# Mutations in a nanobody designed against an XRE family transcriptional regulator

The target is an XRE family transcriptional regulator from Pseudomonadota, possibly a single domain of it. Its site combines helices and loops, and the binder is a nanobody (VHH).

Target sequence: MSPVSELQQCPQGNPSARSLLAKNLIRLRKGKKWSQEDLALECGLHRTFVAHVERQARNISIDNIERLATAFGVPVHVLLTPQGNRTVTS

Starting binder: EVKLVESGGGLVQPGGSLRLSCAASGFISRDDILGWYRQTPGKQRDLVADILYDGRPRYGDSVKGRFTISRDNTKNTVYLQMNSLKPEDTAVYYCARADLRSDGGLLYWGQGTQVTVSS

Modelled complex:
Amino acid sequence: MSPVSELQQCPQGNPSARSLLAKNLIRLRKGKKWSQEDLALECGLHRTFVAHVERQARNISIDNIERLATAFGVPVHVLLTPQGNRTVTS
Amino acid sequence: EVKLVESGGGLVQPGGSLRLSCAASGFISRDDILGWYRQTPGKQRDLVADILYDGRPRYGDSVKGRFTISRDNTKNTVYLQMNSLKPEDTAVYYCARADLRSDGGLLYWGQGTQVTVSS
Repeated sequence: MSPVSELQQCPQGNPSARSLLAKNLIRLRKGKKWSQEDLALECGLHRTFVAHVERQARNISIDNIERLATAFGVPVHVLLTPQGNRTVTS
Repeated sequence: EVKLVESGGGLVQPGGSLRLSCAASGFISRDDILGWYRQTPGKQRDLVADILYDGRPRYGDSVKGRFTISRDNTKNTVYLQMNSLKPEDTAVYYCARADLRSDGGLLYWGQGTQVTVSS
């Protein structure tokens, strides 16, 4: 009897939810020219929590994901959507 | 449930000193961060200082070198010693708590205490 469960990565990998969230938070925050403190205060969270999430070092509740999405004015799914390069002609 | 009770605000001349205190009643874990924020009318609250359970502090740039945060874990109390006060330090000062182990780091606030620095 052998384990048959195999988690395969697609090309470019299949990033974890923590990784997707962290990358999207950093991208959106820097797009607004916000520090981690700015984002944290916008959400009612402590900066250290935001820093931990961006380092993928902490579980996060769905309620806190919703707080983060509301701070950016985006739907929750945007925080969990992989970002690829968008190139019109290359 | 943790309650935060601030004291020590008031009127002071420029160059003067004040000491703010905040007593946290209820359970305080080793993951709790205690701190002080301030708010002037029309602006968002700004970090003044916060301090980890082990005593490591962080300061806002405008107060570094003038203010000192400390905590007494046996009394669950955080202090802010404010020296060399300037008119720009006039604000409502809020004690704050975040518990990084639970609640996901939400900031909980005291009622605020007015500090006014004027000549």

Numbering is sequential along each chain, without an antibody scheme. The site includes target E37, L41, E42, R47, T48, F49, H52, N64 and R67 in helices, and G44, L45, H46 and R58 in loops. Initially, the binder's CDR3 runs along target G44 to H46, CDR1 meets H46, CDR2 reaches E37, H46 and R47, and the framework covers L41.

All structures and effects on binding are computed predictions, not measurements. Each mutant is built from and compared with the parent sequence, the best design so far.

## 1. R to Y at position 58

There is reason to expect that R to Y at position 58, in CDR2, strengthens binding. The arginine forms a salt bridge with target E37 but lies against the like-charged target R47. Tyrosine gives up that bridge and still rests on R47, which gains a salt bridge with binder D50. Relief of charge repulsion probably outweighs the loss. The mutation is carried forward.

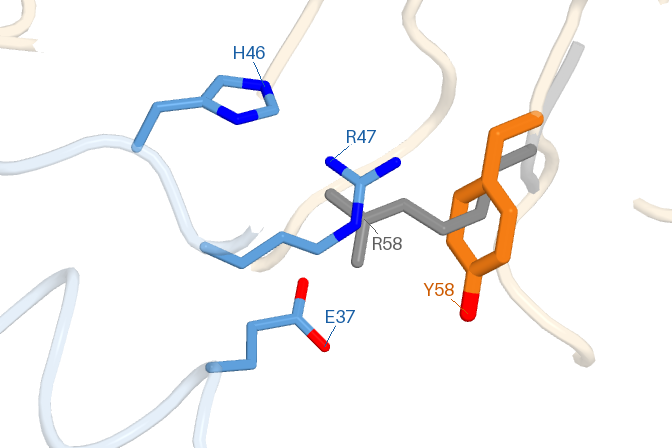
R to Y at position 58, with the old side chain in gray, the new one in orange and target E37, H46 and R47 in blue. Only one of the repeated predictions is pictured each time, with dashes for its possible hydrogen bonds; the description keeps to bonds found in a majority of the models.

## 2. D to N at position 54 and G to Y at position 104

The mutant with N54 in CDR2 and Y104 in CDR3 is predicted to bind less tightly than the parent sequence. Position 54 has no stable target contact in either form, and position 104 keeps its backbone hydrogen bond to target N64. Binder Q44 gains contact with target L41, while binder L100 loses target F49. The bulky tyrosine may disturb CDR3, although its effect is not isolated.

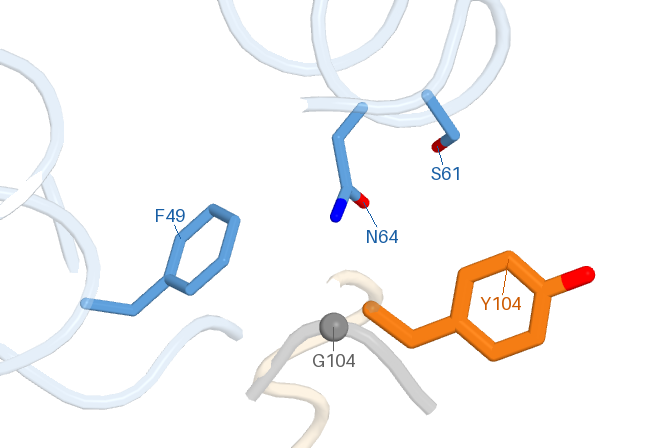
G to Y at position 104, with target F49, S61 and N64.

## 3. D to E at position 50 and L to N at position 100

Together, E50 in CDR2 and N100 in CDR3 are predicted to reduce affinity greatly. In the parent sequence, D50 pairs with target H46 and R47, and L100 lies against target T48 and F49. The mutant is modelled in a different orientation, with E50 meeting target H52 and R55, and N100 meeting target N59. Either the longer acid or the loss of a hydrophobic side chain could unsettle the original arrangement.

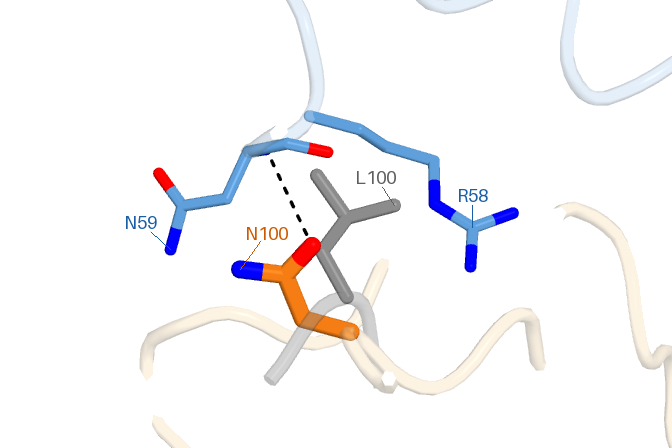
L to N at position 100, with the old binder laid onto the new pose beside target R58 and N59.

## 4. L to Q at position 100 and L to V at position 107

For Q100 with V107, both in CDR3, the prediction is a large regression from the parent sequence. The leucines supply nonpolar contact, L100 with target T48 and F49, and L107 with target G44, L45 and H46. The mutant cannot be placed reliably, so its contacts are unknown. A polar glutamine and a shorter valine plausibly weaken both patches.

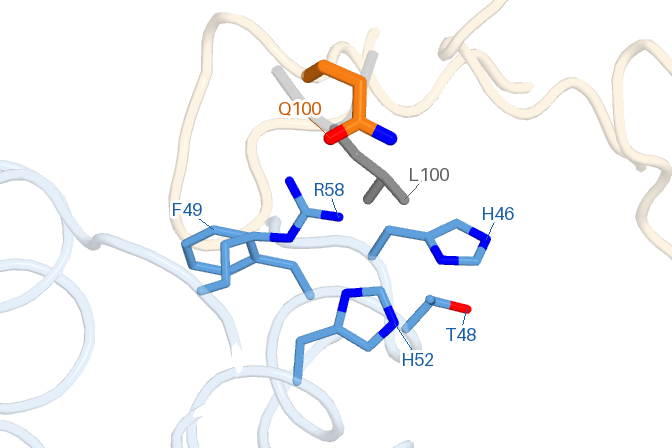
L to Q at position 100, laid onto the earlier pose beside target H46, T48 and F49.

## 5. L to W at position 100

There is reason to expect that L to W at position 100 weakens binding. Tryptophan retains contact with target T48 and F49 and reaches target R58. Binder D103 gains a hydrogen bond to target S61, but binder G104 loses its backbone bond to target N64. Accommodating the large ring may shift CDR3 unfavorably.

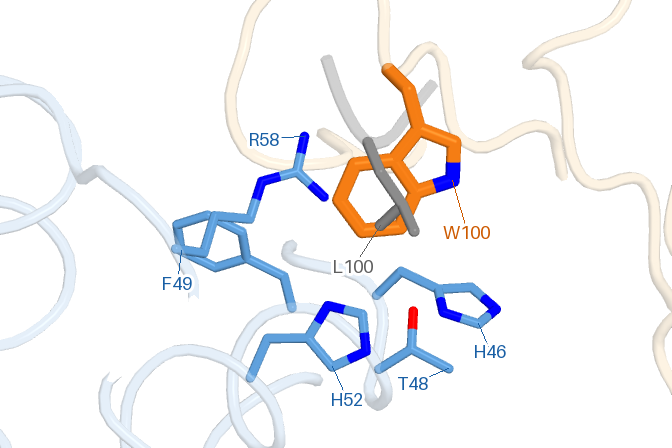
L to W at position 100, with target T48, F49 and R58.

## 6. R to D at position 101 and S to R at position 102

The mutant with D101 and R102 in CDR3 is expected to bind more tightly than the parent sequence. Neither original residue holds a lasting target contact, nor does R102, but D101 forms a salt bridge with target R58. Replacing a positive charge with a negative one near that arginine is a plausible benefit, though the two contributions cannot be separated. Both mutations are carried forward.

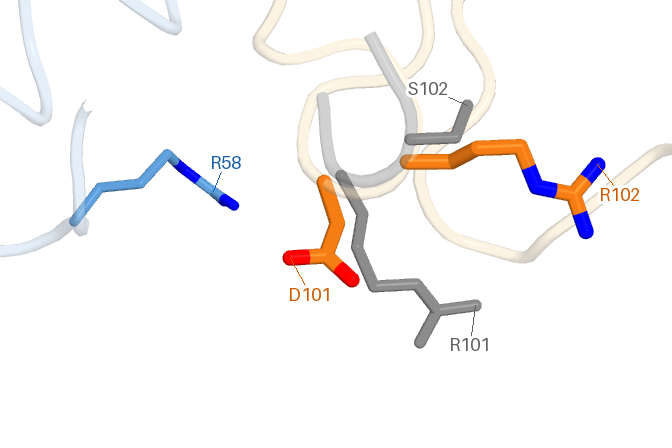
R to D at position 101 and S to R at position 102, with target R58.

## 7. L to A at position 106

L to A at position 106, in CDR3, is predicted to reduce affinity relative to the parent sequence. Leucine fits against target L45 and R67, whereas alanine only grazes these and target G44. A methyl group appears too short to cover this surface.

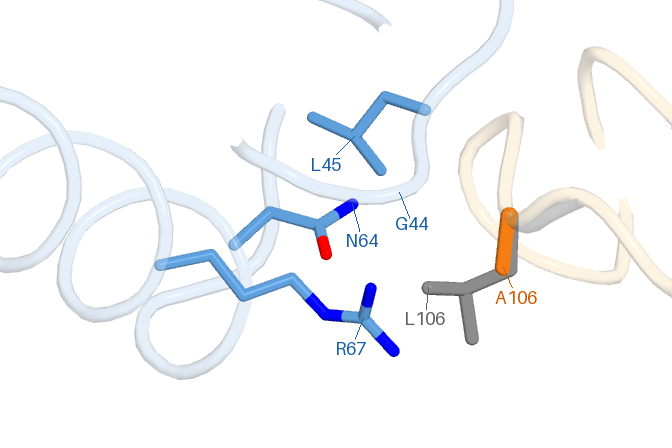
L to A at position 106, with target G44, L45 and R67.

## 8. G to I at position 104

For G to I at position 104, the computed result is a large regression. The backbone hydrogen bond to target N64 survives, so the contacts do not explain the loss. A branched side chain may resist a loop conformation that glycine adopts easily.

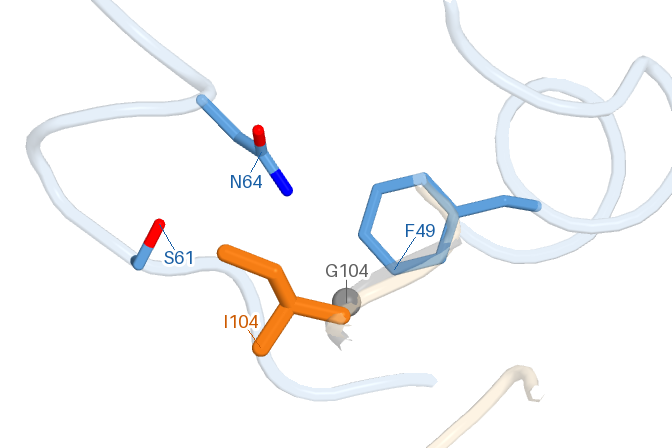
G to I at position 104, with target F49, S61 and N64.

## 9. L to D at position 52 and D to N at position 54

There is reason to expect that D52 and N54 together strengthen binding. Neither CDR2 position makes steady contact with the target before or after, although binder L100 gains contact with target H46. The pair removes a hydrophobic side chain and relocates a negative charge, so the effect may be indirect. Both mutations are carried forward.

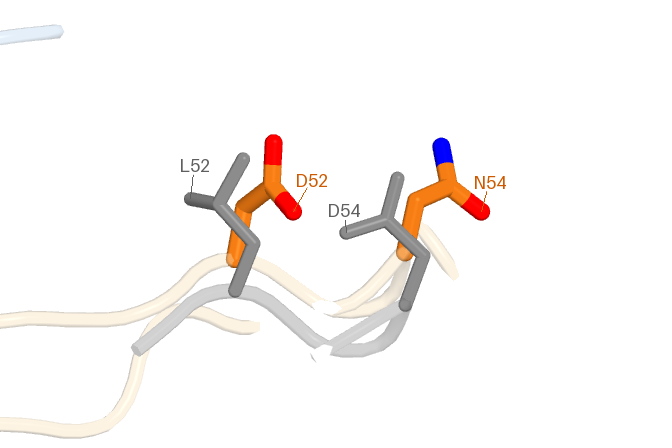
L to D at position 52 and D to N at position 54, with no target residue close enough to be drawn.

## 10. L to T at position 107

Taken alone, L to T at position 107 is predicted to leave the binder far less tightly bound. The backbone hydrogen bond with target G44 persists, but packing against target G44, L45 and H46 disappears. This suggests that the smaller, polar threonine cannot replace leucine's nonpolar coverage of the loop.

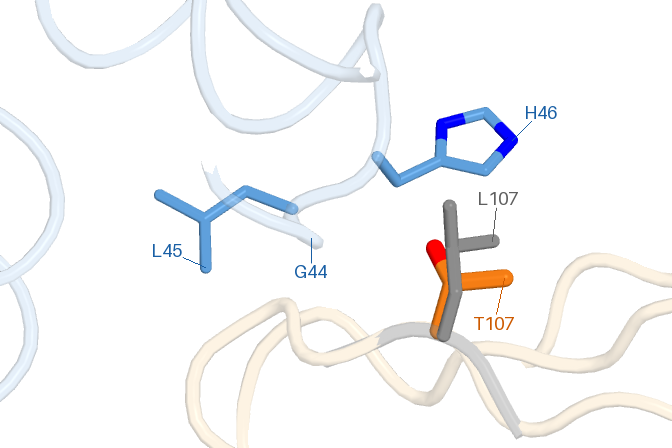
L to T at position 107, with target G44, L45 and H46.

## 11. G to D at position 104

G to D at position 104 is predicted to reduce affinity relative to the parent sequence. Glycine offers only a backbone hydrogen bond to target N64. Aspartate hydrogen bonds to target S61 and N64 and presses against target F49, I60 and N64. These added contacts do not account for the decline, which may reflect lost flexibility or the cost of partly burying a charge.

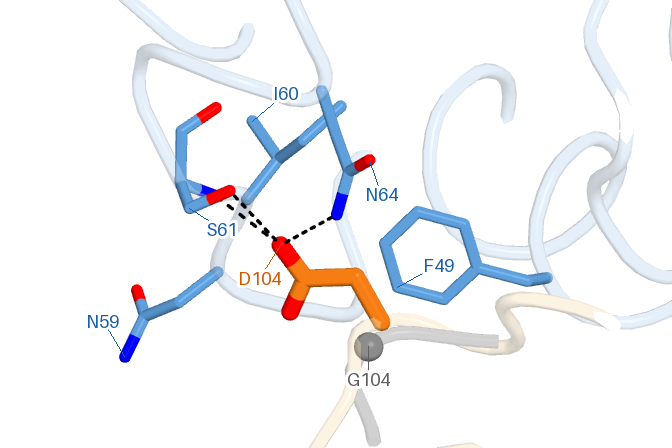
G to D at position 104, with target F49, I60, S61 and N64.

## 12. D to Y at position 50 and G to Y at position 105

For Y50 with Y105, the prediction is a large regression. In the parent sequence, D50 engages target H46 and R47, and G105 in CDR3 pairs backbone to backbone with H46. No dependable arrangement emerges for the mutant. The rings may crowd the histidine, and tyrosine lacks the charge that suits R47.

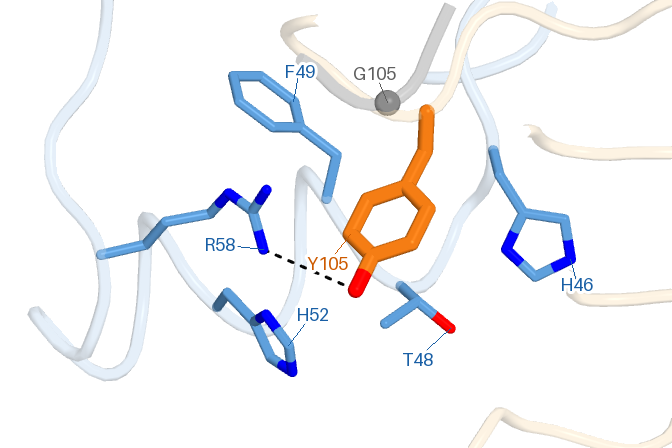
G to Y at position 105, with target H46, T48 and F49.

## 13. Y to W at position 58 and L to Q at position 106

There is reason to expect that binder W58 and Q106 together weaken binding. Tryptophan lies against target R47 as tyrosine does. Glutamine adds a hydrogen bond to target R67 but loses leucine's contact with target L45, while binder Q44 picks up target L41. Lost nonpolar contact at 106 would agree with the alanine result, but W58 may also contribute.

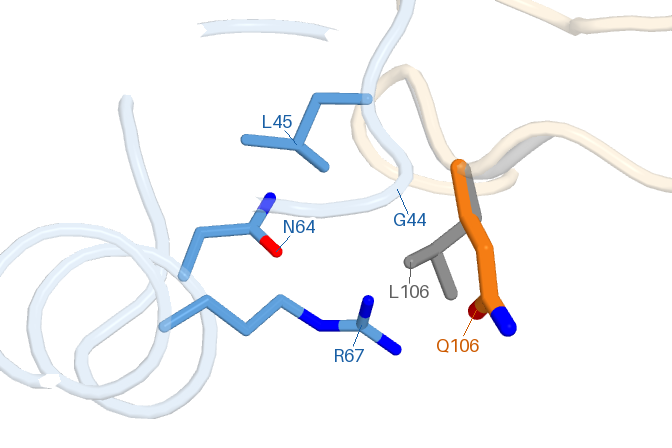
L to Q at position 106, with target L45 and R67.

## 14. Y to F at position 58

The mutant with Y to F at position 58 is expected to bind about as tightly as the parent sequence. Both rings rest on target R47, suggesting that the hydroxyl matters little. The parent sequence retains Y58.

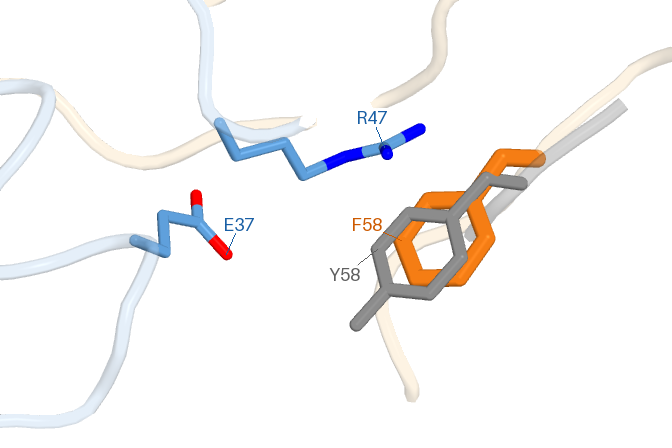
Y to F at position 58, with target E37 and R47.

## 15. I to A at position 33 and D to R at position 101

Together, A33 in CDR1 and R101 are predicted to reduce affinity sharply. Alanine still touches target H46, as isoleucine does. D101 now only brushes target R58, as does its replacement, so the contacts explain little. Thinner coverage of H46 and repulsion near R58 are both possible causes.

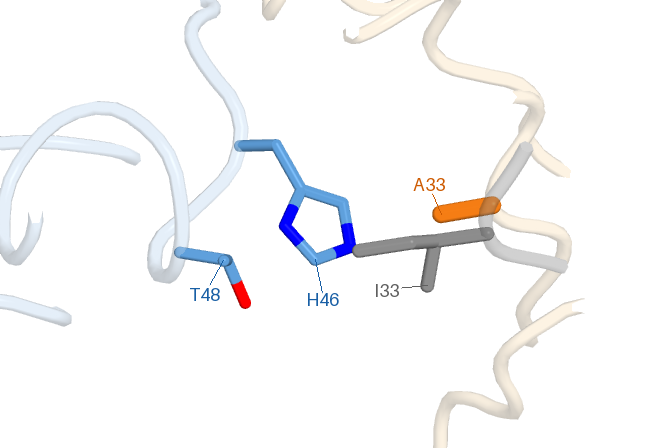
I to A at position 33, with target H46 and T48.

## 16. I to L at position 33 and D to E at position 50

For L33 with E50, the computed result is a large regression. Position 33 stays against target H46, and E50 keeps aspartate's hydrogen bond to H46 and salt bridge with target R47. E50 also leans on H46, and binder Q44 gains target L41. No lost contact explains the result, so exact side chain shape and length may matter here.

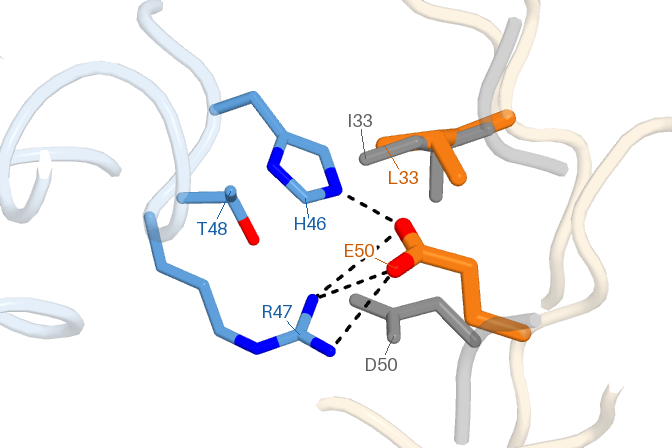
I to L at position 33 and D to E at position 50, with target H46, R47 and T48.

## The final design and the target's preferences

The best design is mutant 9, which differs from the start by D52, N54, Y58, D101 and R102. It is predicted to bind far better than the starting binder, and its interface is modelled with confidence.

Final binder: EVKLVESGGGLVQPGGSLRLSCAASGFISRDDILGWYRQTPGKQRDLVADIDYNGRPYYGDSVKGRFTISRDNTKNTVYLQMNSLKPEDTAVYYCARADLDRDGGLLYWGQGTQVTVSS

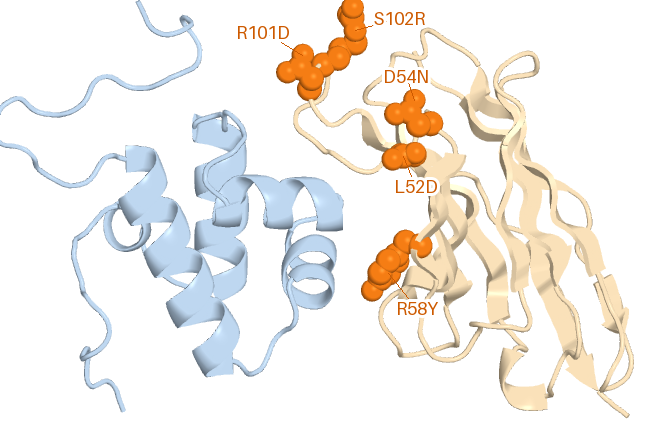
The final complex, with the target in pale blue, the binder in pale orange and side chains that differ from the start as orange spheres.

The predictions favor a binder that encloses target G44 to H46. Binder G105 and L107 provide backbone hydrogen bonds, and leucines at 100, 106 and 107 cover that loop and nearby target T48, F49 and R67. Binder I33, A98 and D50 surround target H46, though I33 and D50 are only tested in double mutants. Framework Y37 and W109 cover target L41 but remain untested.

Near target R47, the favored combination is a short acid at binder position 50 and tyrosine or phenylalanine at 58. Negative charge also appears to suit target R58, whose salt bridge in the final model is with binder D31 rather than D101. The predictions argue against replacing glycine at 104, smaller or polar residues at 106 and 107, tryptophan at 100, and arginine at binder position 58 or, less certainly, 101.